Interviewer: How does a nanobody grip a site made of short strands and glycine-rich loops, where much of what is on offer is polar side chains and bare backbone? That is the problem posed by the DUF4357 domain-containing protein from Ligilactobacillus ruminis.

The target sequence is: MDDGPEKCRAGLFHLSGRGIEATGYEAADGSFVVCRESGFSMIEVASCPKKKLRAKLIAEGKVKNGVFTEDVSFTSKSGAAGCVLGASVDGVKAWK

The starting nanobody is: QVQLVESGGGSVQAGGSLRLSCAASGTTVRDSAFGWFRQAPGKEREGVAALNAYFGSTYYADSVKGRFTVSLDNAKNTVYLQMNSLKPEDTALYYCAASTRRFGGLLYEEFYDYWGQGTQVTVSA

Computed backbone of the complex, before any changes:
Amino acid sequence: MDDGPEKCRAGLFHLSGRGIEATGYEAADGSFVVCRESGFSMIEVASCPKKKLRAKLIAEGKVKNGVFTEDVSFTSKSGAAGCVLGASVDGVKAWK
Amino acid sequence: QVQLVESGGGSVQAGGSLRLSCAASGTTVRDSAFGWFRQAPGKEREGVAALNAYFGSTYYADSVKGRFTVSLDNAKNTVYLQMNSLKPEDTALYYCAASTRRFGGLLYEEFYDYWGQGTQVTVSA
Repeated sequence: MDDGPEKCRAGLFHLSGRGIEATGYEAADGSFVVCRESGFSMIEVASCPKKKLRAKLIAEGKVKNGVFTEDVSFTSKSGAAGCVLGASVDGVKAWK
Repeated sequence: QVQLVESGGGSVQAGGSLRLSCAASGTTVRDSAFGWFRQAPGKEREGVAALNAYFGSTYYADSVKGRFTVSLDNAKNTVYLQMNSLKPEDTALYYCAASTRRFGGLLYEEFYDYWGQGTQVTVSA
């Protein structure tokens, strides 16, 4: 049985910034999972490195009204942070 | 049931200060997130300041950074908005809002489930 929702309820890492609060965890395969109900900045700065991914998540309905509707897996913590915040960030330092 | 009652609004000249209060009942402020929103005539309501009491984080709109401070008093179950260096463009109906969610976007109206009725702030030139 997949315990993914329980891990997200517990939360392992926390990201705060740009008006949002998000949580996520490192999965066994090295990916980083951002938990459902995490905040997602709808304000994207020009330097954001994840513009296409952000647009894809919105189009797929995985983000609505500034919130993740489901858990989303990212290849790295930095990619996740940039996507969530809509900006260029140091993802290792951003997730605490 | 969560209820929010704002107070402290009024009229003040530009450069002045006001402190808004938001007394909460039906929830403990340390278990909640709070936002202050404002709506000027003919404009959409906008997020001004927010506090997530669970994480101790605070957020401000760029237009008020350095002038406004959000805080809380656990003993009084109350959230405050200190507004300094007020400008005529700060004139608006100010609302307190609350959510029991820990995660989300705190300056977005959709984050909040409970709303006060608002208190008017008027800043004269």

Designer: Every structure and binding change here is a computed prediction, not an observation. Numbering runs sequentially along each chain, without an antibody scheme. In the nanobody's CDR2, F55 rests against target H14 and E21, while S57 and Y59 hydrogen-bond to that glutamate. In CDR3, F103 covers target E21 through T23, and the backbones of G104 and L106 pair with those of target E21 and G19.

Interviewer: What does L106I in CDR3 do?

Designer: It is predicted to diminish binding greatly. L106 has its backbone bond to target G19, whereas the mutant cannot be placed reliably. Isoleucine branches closer to the backbone and might disturb that pairing in this setting, but the contacts do not settle it.

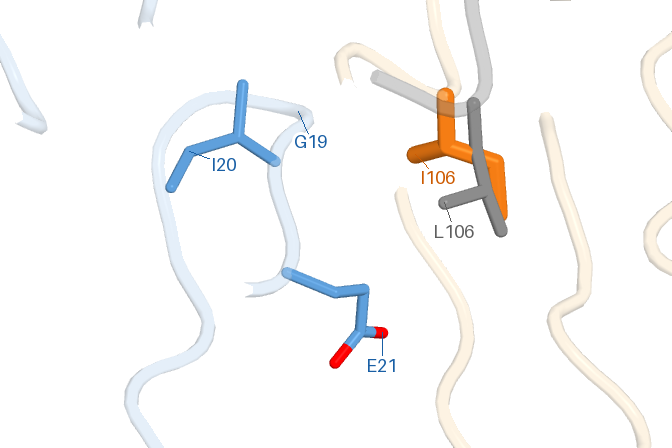
L106I is shown near target G19, I20 and E21, with the old side chain gray, the new one orange and target residues blue. Throughout, dashed lines are the polar contacts of just the one model drawn; a bond that most other predictions lack is treated as absent in the text.

Interviewer: And F55V in CDR2?

Designer: That is computed to be unfavorable, and the model finds no dependable arrangement. Valine probably lacks the reach and flat surface that let phenylalanine lie against target H14 and E21.

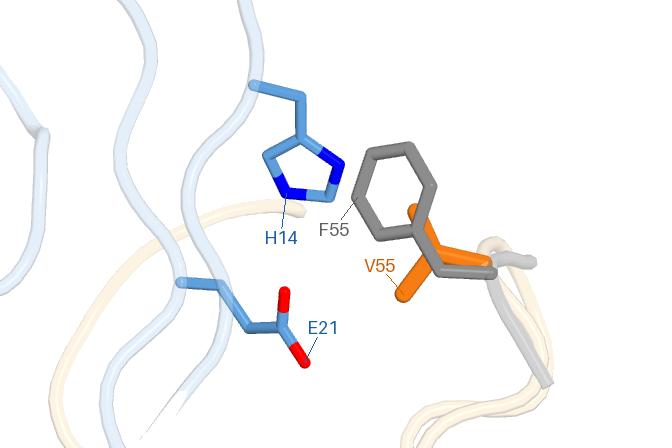
F55V is shown beside target H14 and E21.

Interviewer: What about N52R in CDR2 with F103H in CDR3?

Designer: This mutant is far less likely to bind, by the model, and its position is uncertain. N52 only grazes target E21, while F103 packs along E21, A22 and T23. Arginine may crowd the site, or histidine may be too polar for that patch; the effects cannot be separated.

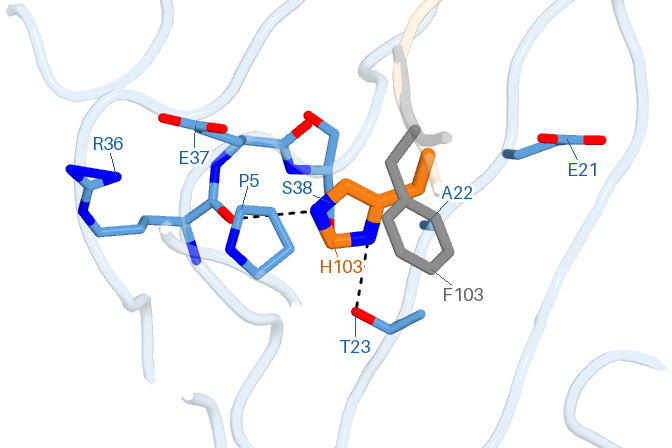
F103H is shown with target residues including E21, A22 and T23.

Interviewer: Suppose CDR3 takes F103V and G105Q.

Designer: The pair is predicted to boost binding and becomes the running best. V103 keeps contact with target E21 and A22 and meets E37 and S38. Where G105 only brushed the surface, Q105 settles against target I20 and G66. Nanobody N52 and L106 also gain packing on target E21, and Y108 on target N65. The loop seems to seat more closely, though neither change can take the credit alone.

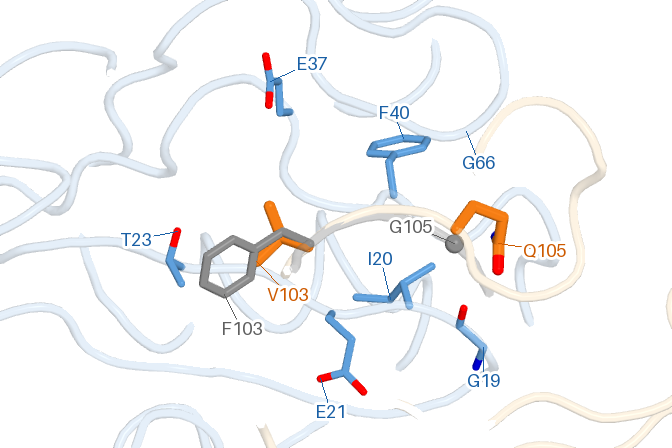
F103V and G105Q are shown with target residues including I20, E21, E37 and G66.

Interviewer: From there, how does Q105R fare?

Designer: It is computed to be unfavorable. Arginine retains the contacts with target I20 and G66, reaches M42 and N65, and bonds to the N65 backbone. However, nanobody Y108 loses its packing on those same M42 and N65 residues, so the longer side chain may simply displace a useful neighbor.

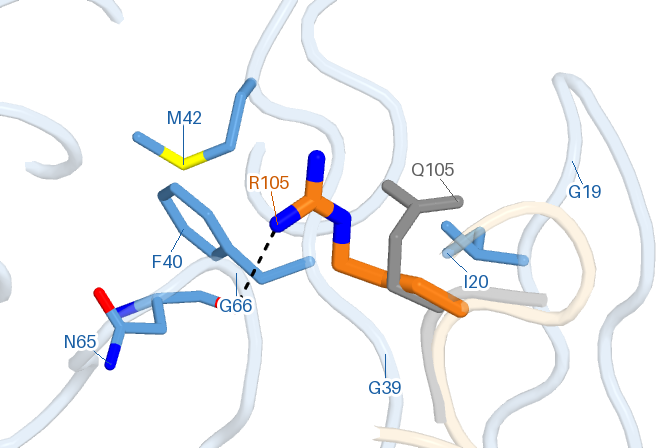
Q105R is shown near target I20, M42, N65 and G66.

Interviewer: What happens with V103L and G104A together?

Designer: They are predicted to be severely damaging. The running best has V103 lying on the target and G104 paired with the backbone of target E21, but this mutant has no trustworthy placement. Enlarging adjacent residues may hold the loop away from the strand.

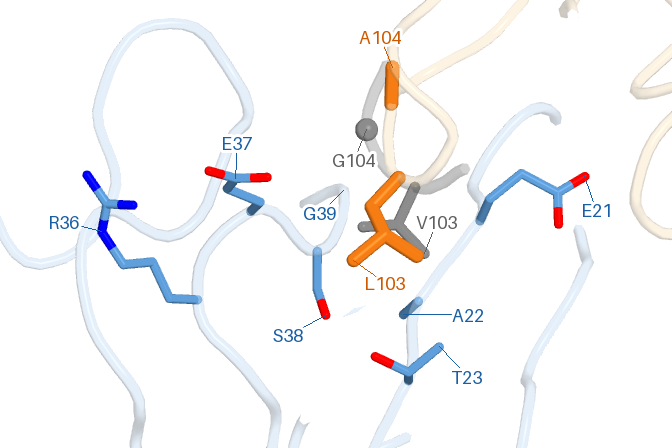
V103L and G104A are shown near target E21, A22, E37 and S38.

Interviewer: And G104L alone?

Designer: It is predicted to diminish binding sharply, with no reliable complex. Glycine has no side chain, which lets a backbone approach closely and bend in unusual ways. Leucine plausibly obstructs the approach needed to bond with target E21.

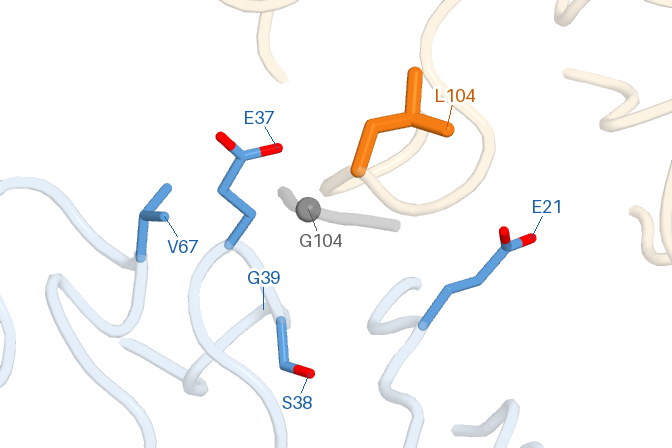
G104L is shown near target E21, E37, S38 and G39.

Interviewer: What about T100S, earlier in CDR3?

Designer: It is predicted to be tolerated, with essentially no difference, so the running best keeps threonine. Neither residue touches the target consistently, which probably explains why losing a methyl group matters little.

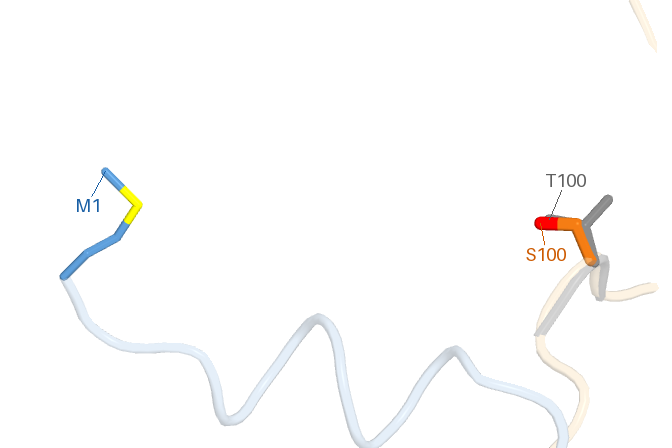
T100S is shown with target M1.

Interviewer: How does G104A do by itself?

Designer: It is computed to be unfavorable, though less so than leucine. The backbone bond to target E21 survives, but the nanobody shifts. Its Y59 trades contact with target G17 for R18, and its N52 leaves target E21. New hydrogen bonds, from R102 to target T23 and from Q105 to the target F40 backbone, apparently do not compensate. Even a methyl group seems hard to accommodate.

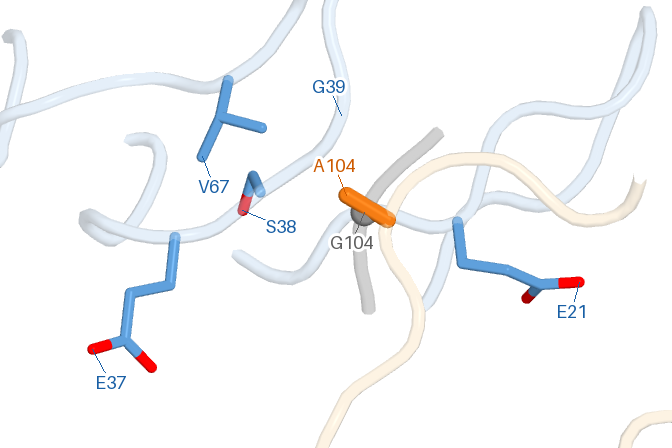
G104A is shown near target E21, S38, G39 and V67.

Interviewer: Back in CDR2, what does Y59H do?

Designer: It is predicted to boost binding greatly and joins the running best. Tyrosine bonds to target E21 and the backbones of G17 and I20. Histidine keeps an E21 bond, bonds instead to S16 and the G19 backbone, and adds packing on S16 and I20. Its smaller ring, with nitrogens able to donate or accept hydrogen bonds, may fit this turn better. Elsewhere, Q105 bonds to the target F40 backbone and L107 meets target G19, although F55 loses target E21.

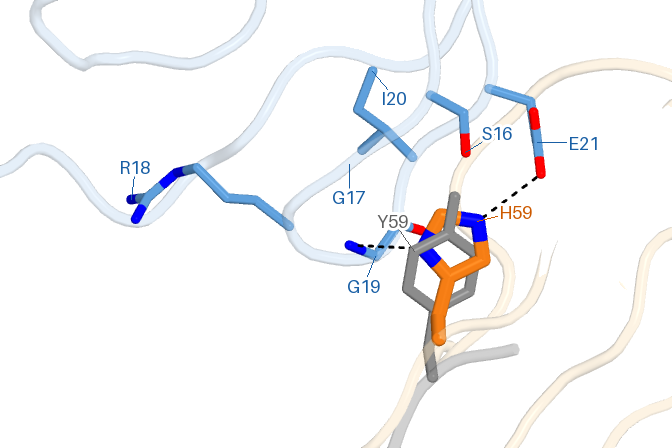
Y59H is shown against target S16 through E21.

Interviewer: What about Q105E with L106P in CDR3?

Designer: That mutant is less likely to bind, by the model. E105 still touches target I20 and G66 but loses the F40 backbone bond. P106 stays against target E21 but loses the G19 backbone bond, and nanobody L107 leaves G19 too. Both changes remove a hydrogen-bond donor, glutamine's amide and leucine's backbone NH, so either could be responsible.

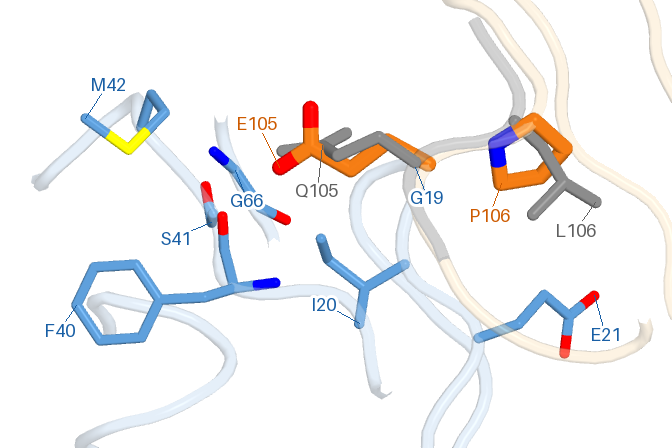
Q105E and L106P are shown near target G19, I20, E21, F40 and G66.

Interviewer: And F55L combined with G104E?

Designer: The combination is computed to be strongly unfavorable, leaving the docking unresolved. It removes the aromatic ring beside target H14 and puts an acidic side chain where glycine pairs with target E21. Crowding or charge repulsion is plausible, and F55L may contribute.

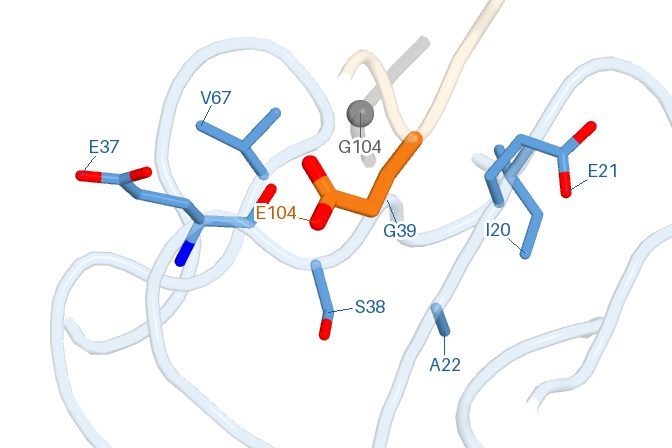
G104E is laid onto the earlier design's pose, near target E21, E37 and S38.

Interviewer: What does L106I do in the present running best?

Designer: Here it is predicted to be advantageous, and it is carried forward. Isoleucine preserves the backbone bond to target G19 and the packing on E21, while adding packing on G19. Nanobody F55 reaches target T23, and Q105 bonds to the target G66 backbone. H59 gains packing on target E21 but loses its bond to S16. The same change fared badly in the starting design, so the intervening changes presumably position the loop to accept it.

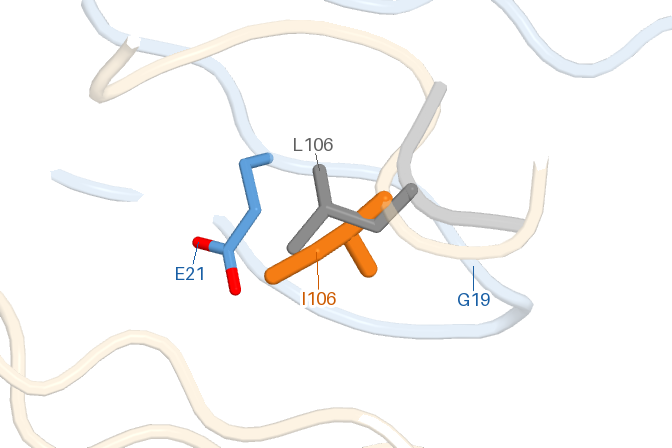
L106I is shown beside target G19 and E21.

Interviewer: How about F55Y and H59Y, both in CDR2?

Designer: Together they are predicted to diminish binding. Y55 keeps target H14 but loses T23. Y59 bonds to the target backbone at G17 and I20 instead of G19, and gives up packing on S16 and I20. Nanobody L107 also loses target G19. Either enlarged ring could loosen the fit.

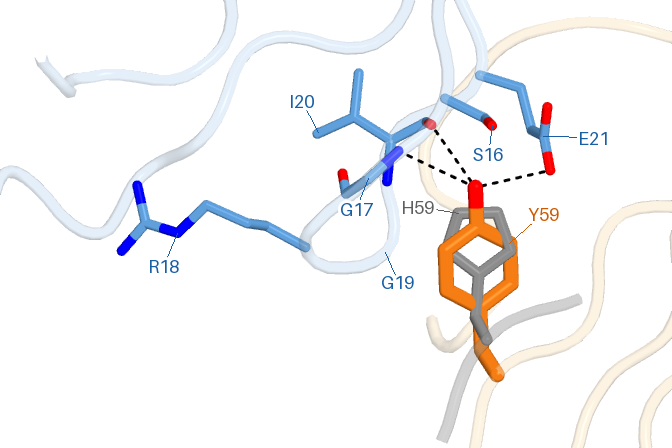
H59Y is shown along target S16 through E21.

Interviewer: And H59Y with V103I?

Designer: This pair is computed to be unfavorable. I103 touches the same target residues as valine, and G104 gains a backbone bond to target E37. But Y59 again loses histidine's contacts with target S16 and the G19 backbone, and F55 leaves target T23. The effect of isoleucine itself remains unclear.

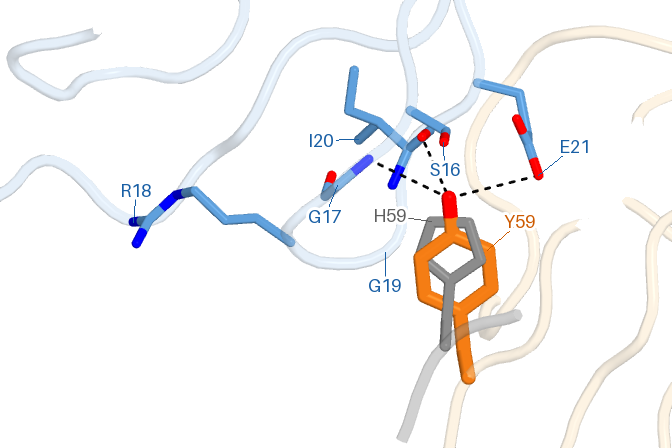
H59Y is shown near target S16, G17, G19 and E21.

Interviewer: What does H59Y do alone?

Designer: It is predicted to be damaging. Tyrosine makes the same exchange of backbone bonds and loses packing on target S16 and I20, while L107 leaves target G19. This supports histidine as the better fit, and the reversal could suffice to explain both preceding mutants.

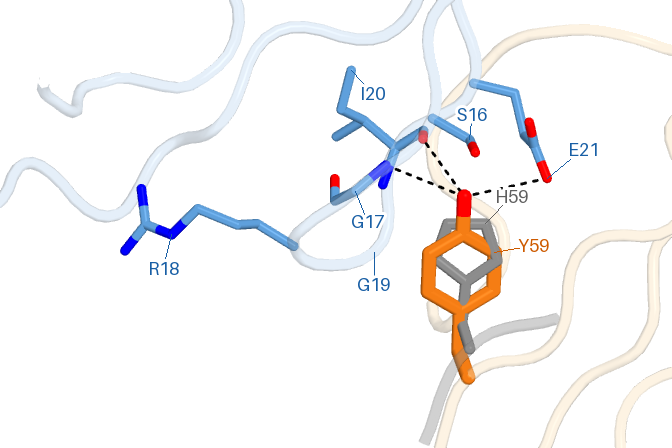
H59Y is shown beside target G17, G19, I20 and E21.

Interviewer: Suppose H59Y comes with G104F.

Designer: That mutant is much less likely to bind, by the model, and has no convincing orientation. Beyond losing histidine's fit around target G19, it puts a bulky ring where glycine pairs with target E21. Since H59Y alone is milder, G104F probably adds the further damage.

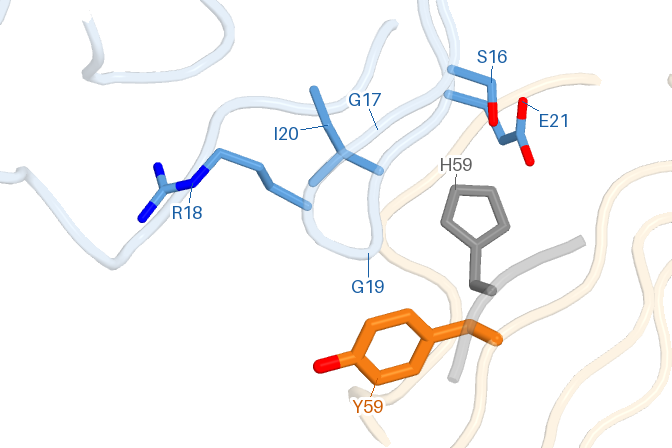
H59Y is shown with target S16 through E21.

Interviewer: And G104L on this running best?

Designer: It is again predicted to be severely damaging, with no reliable placement. The changes adopted in between apparently make no room for leucine where glycine meets the backbone of target E21.

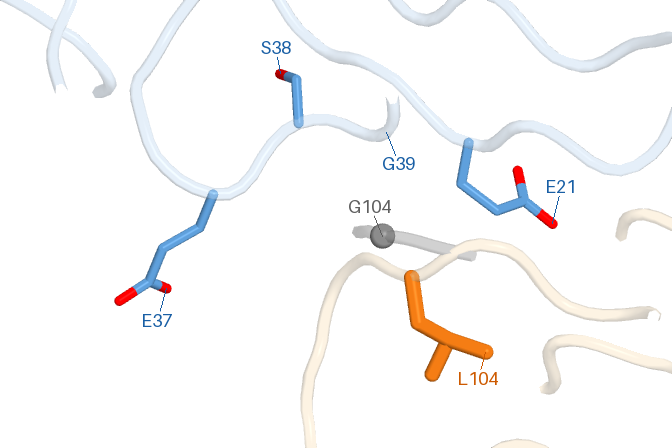
G104L is shown beside target E21, E37, S38 and G39.

Interviewer: Which design comes out best overall?

Designer: The one carrying Y59H, F103V, G105Q and L106I. It is far more likely to bind than the starting nanobody, by the model, and its interface is predicted with confidence.

Its sequence is: QVQLVESGGGSVQAGGSLRLSCAASGTTVRDSAFGWFRQAPGKEREGVAALNAYFGSTHYADSVKGRFTVSLDNAKNTVYLQMNSLKPEDTALYYCAASTRRVGQILYEEFYDYWGQGTQVTVSA

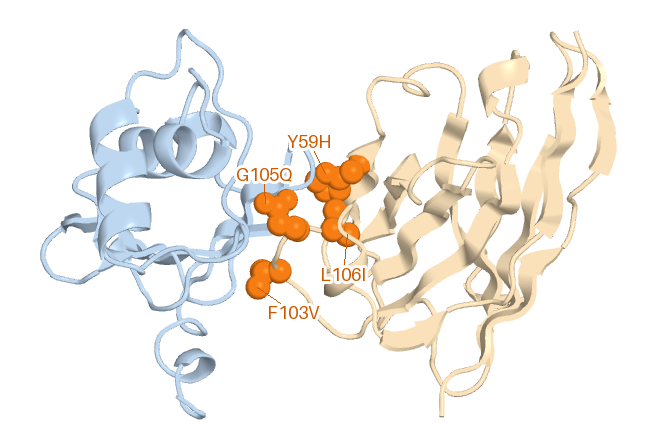
The whole final complex is shown with the target pale blue, the nanobody pale orange and the side chains that differ from the start as orange spheres.

Interviewer: So what does this target want from a binder?

Designer: The predictions favor close backbone pairing with target G19 and E21, supplied by nanobody positions 106 and 104. That means glycine at 104, where even alanine is unfavorable. Position 106 appears to need a free backbone NH, with isoleucine preferred over leucine only alongside the other adopted changes. Around them, the favored combination is a compact valine at 103 and a neutral glutamine at 105, which lies against target I20 and bonds to the F40 and G66 backbones.

In CDR2, the predictions favor histidine over tyrosine at 59, against target S16 through E21, and phenylalanine at 55 beside target H14, while N52 and S57 help surround target E21. They argue against shrinking 55 to valine, lengthening 105 to arginine, removing the donors at 105 and 106 together and, above all, adding bulk at 104.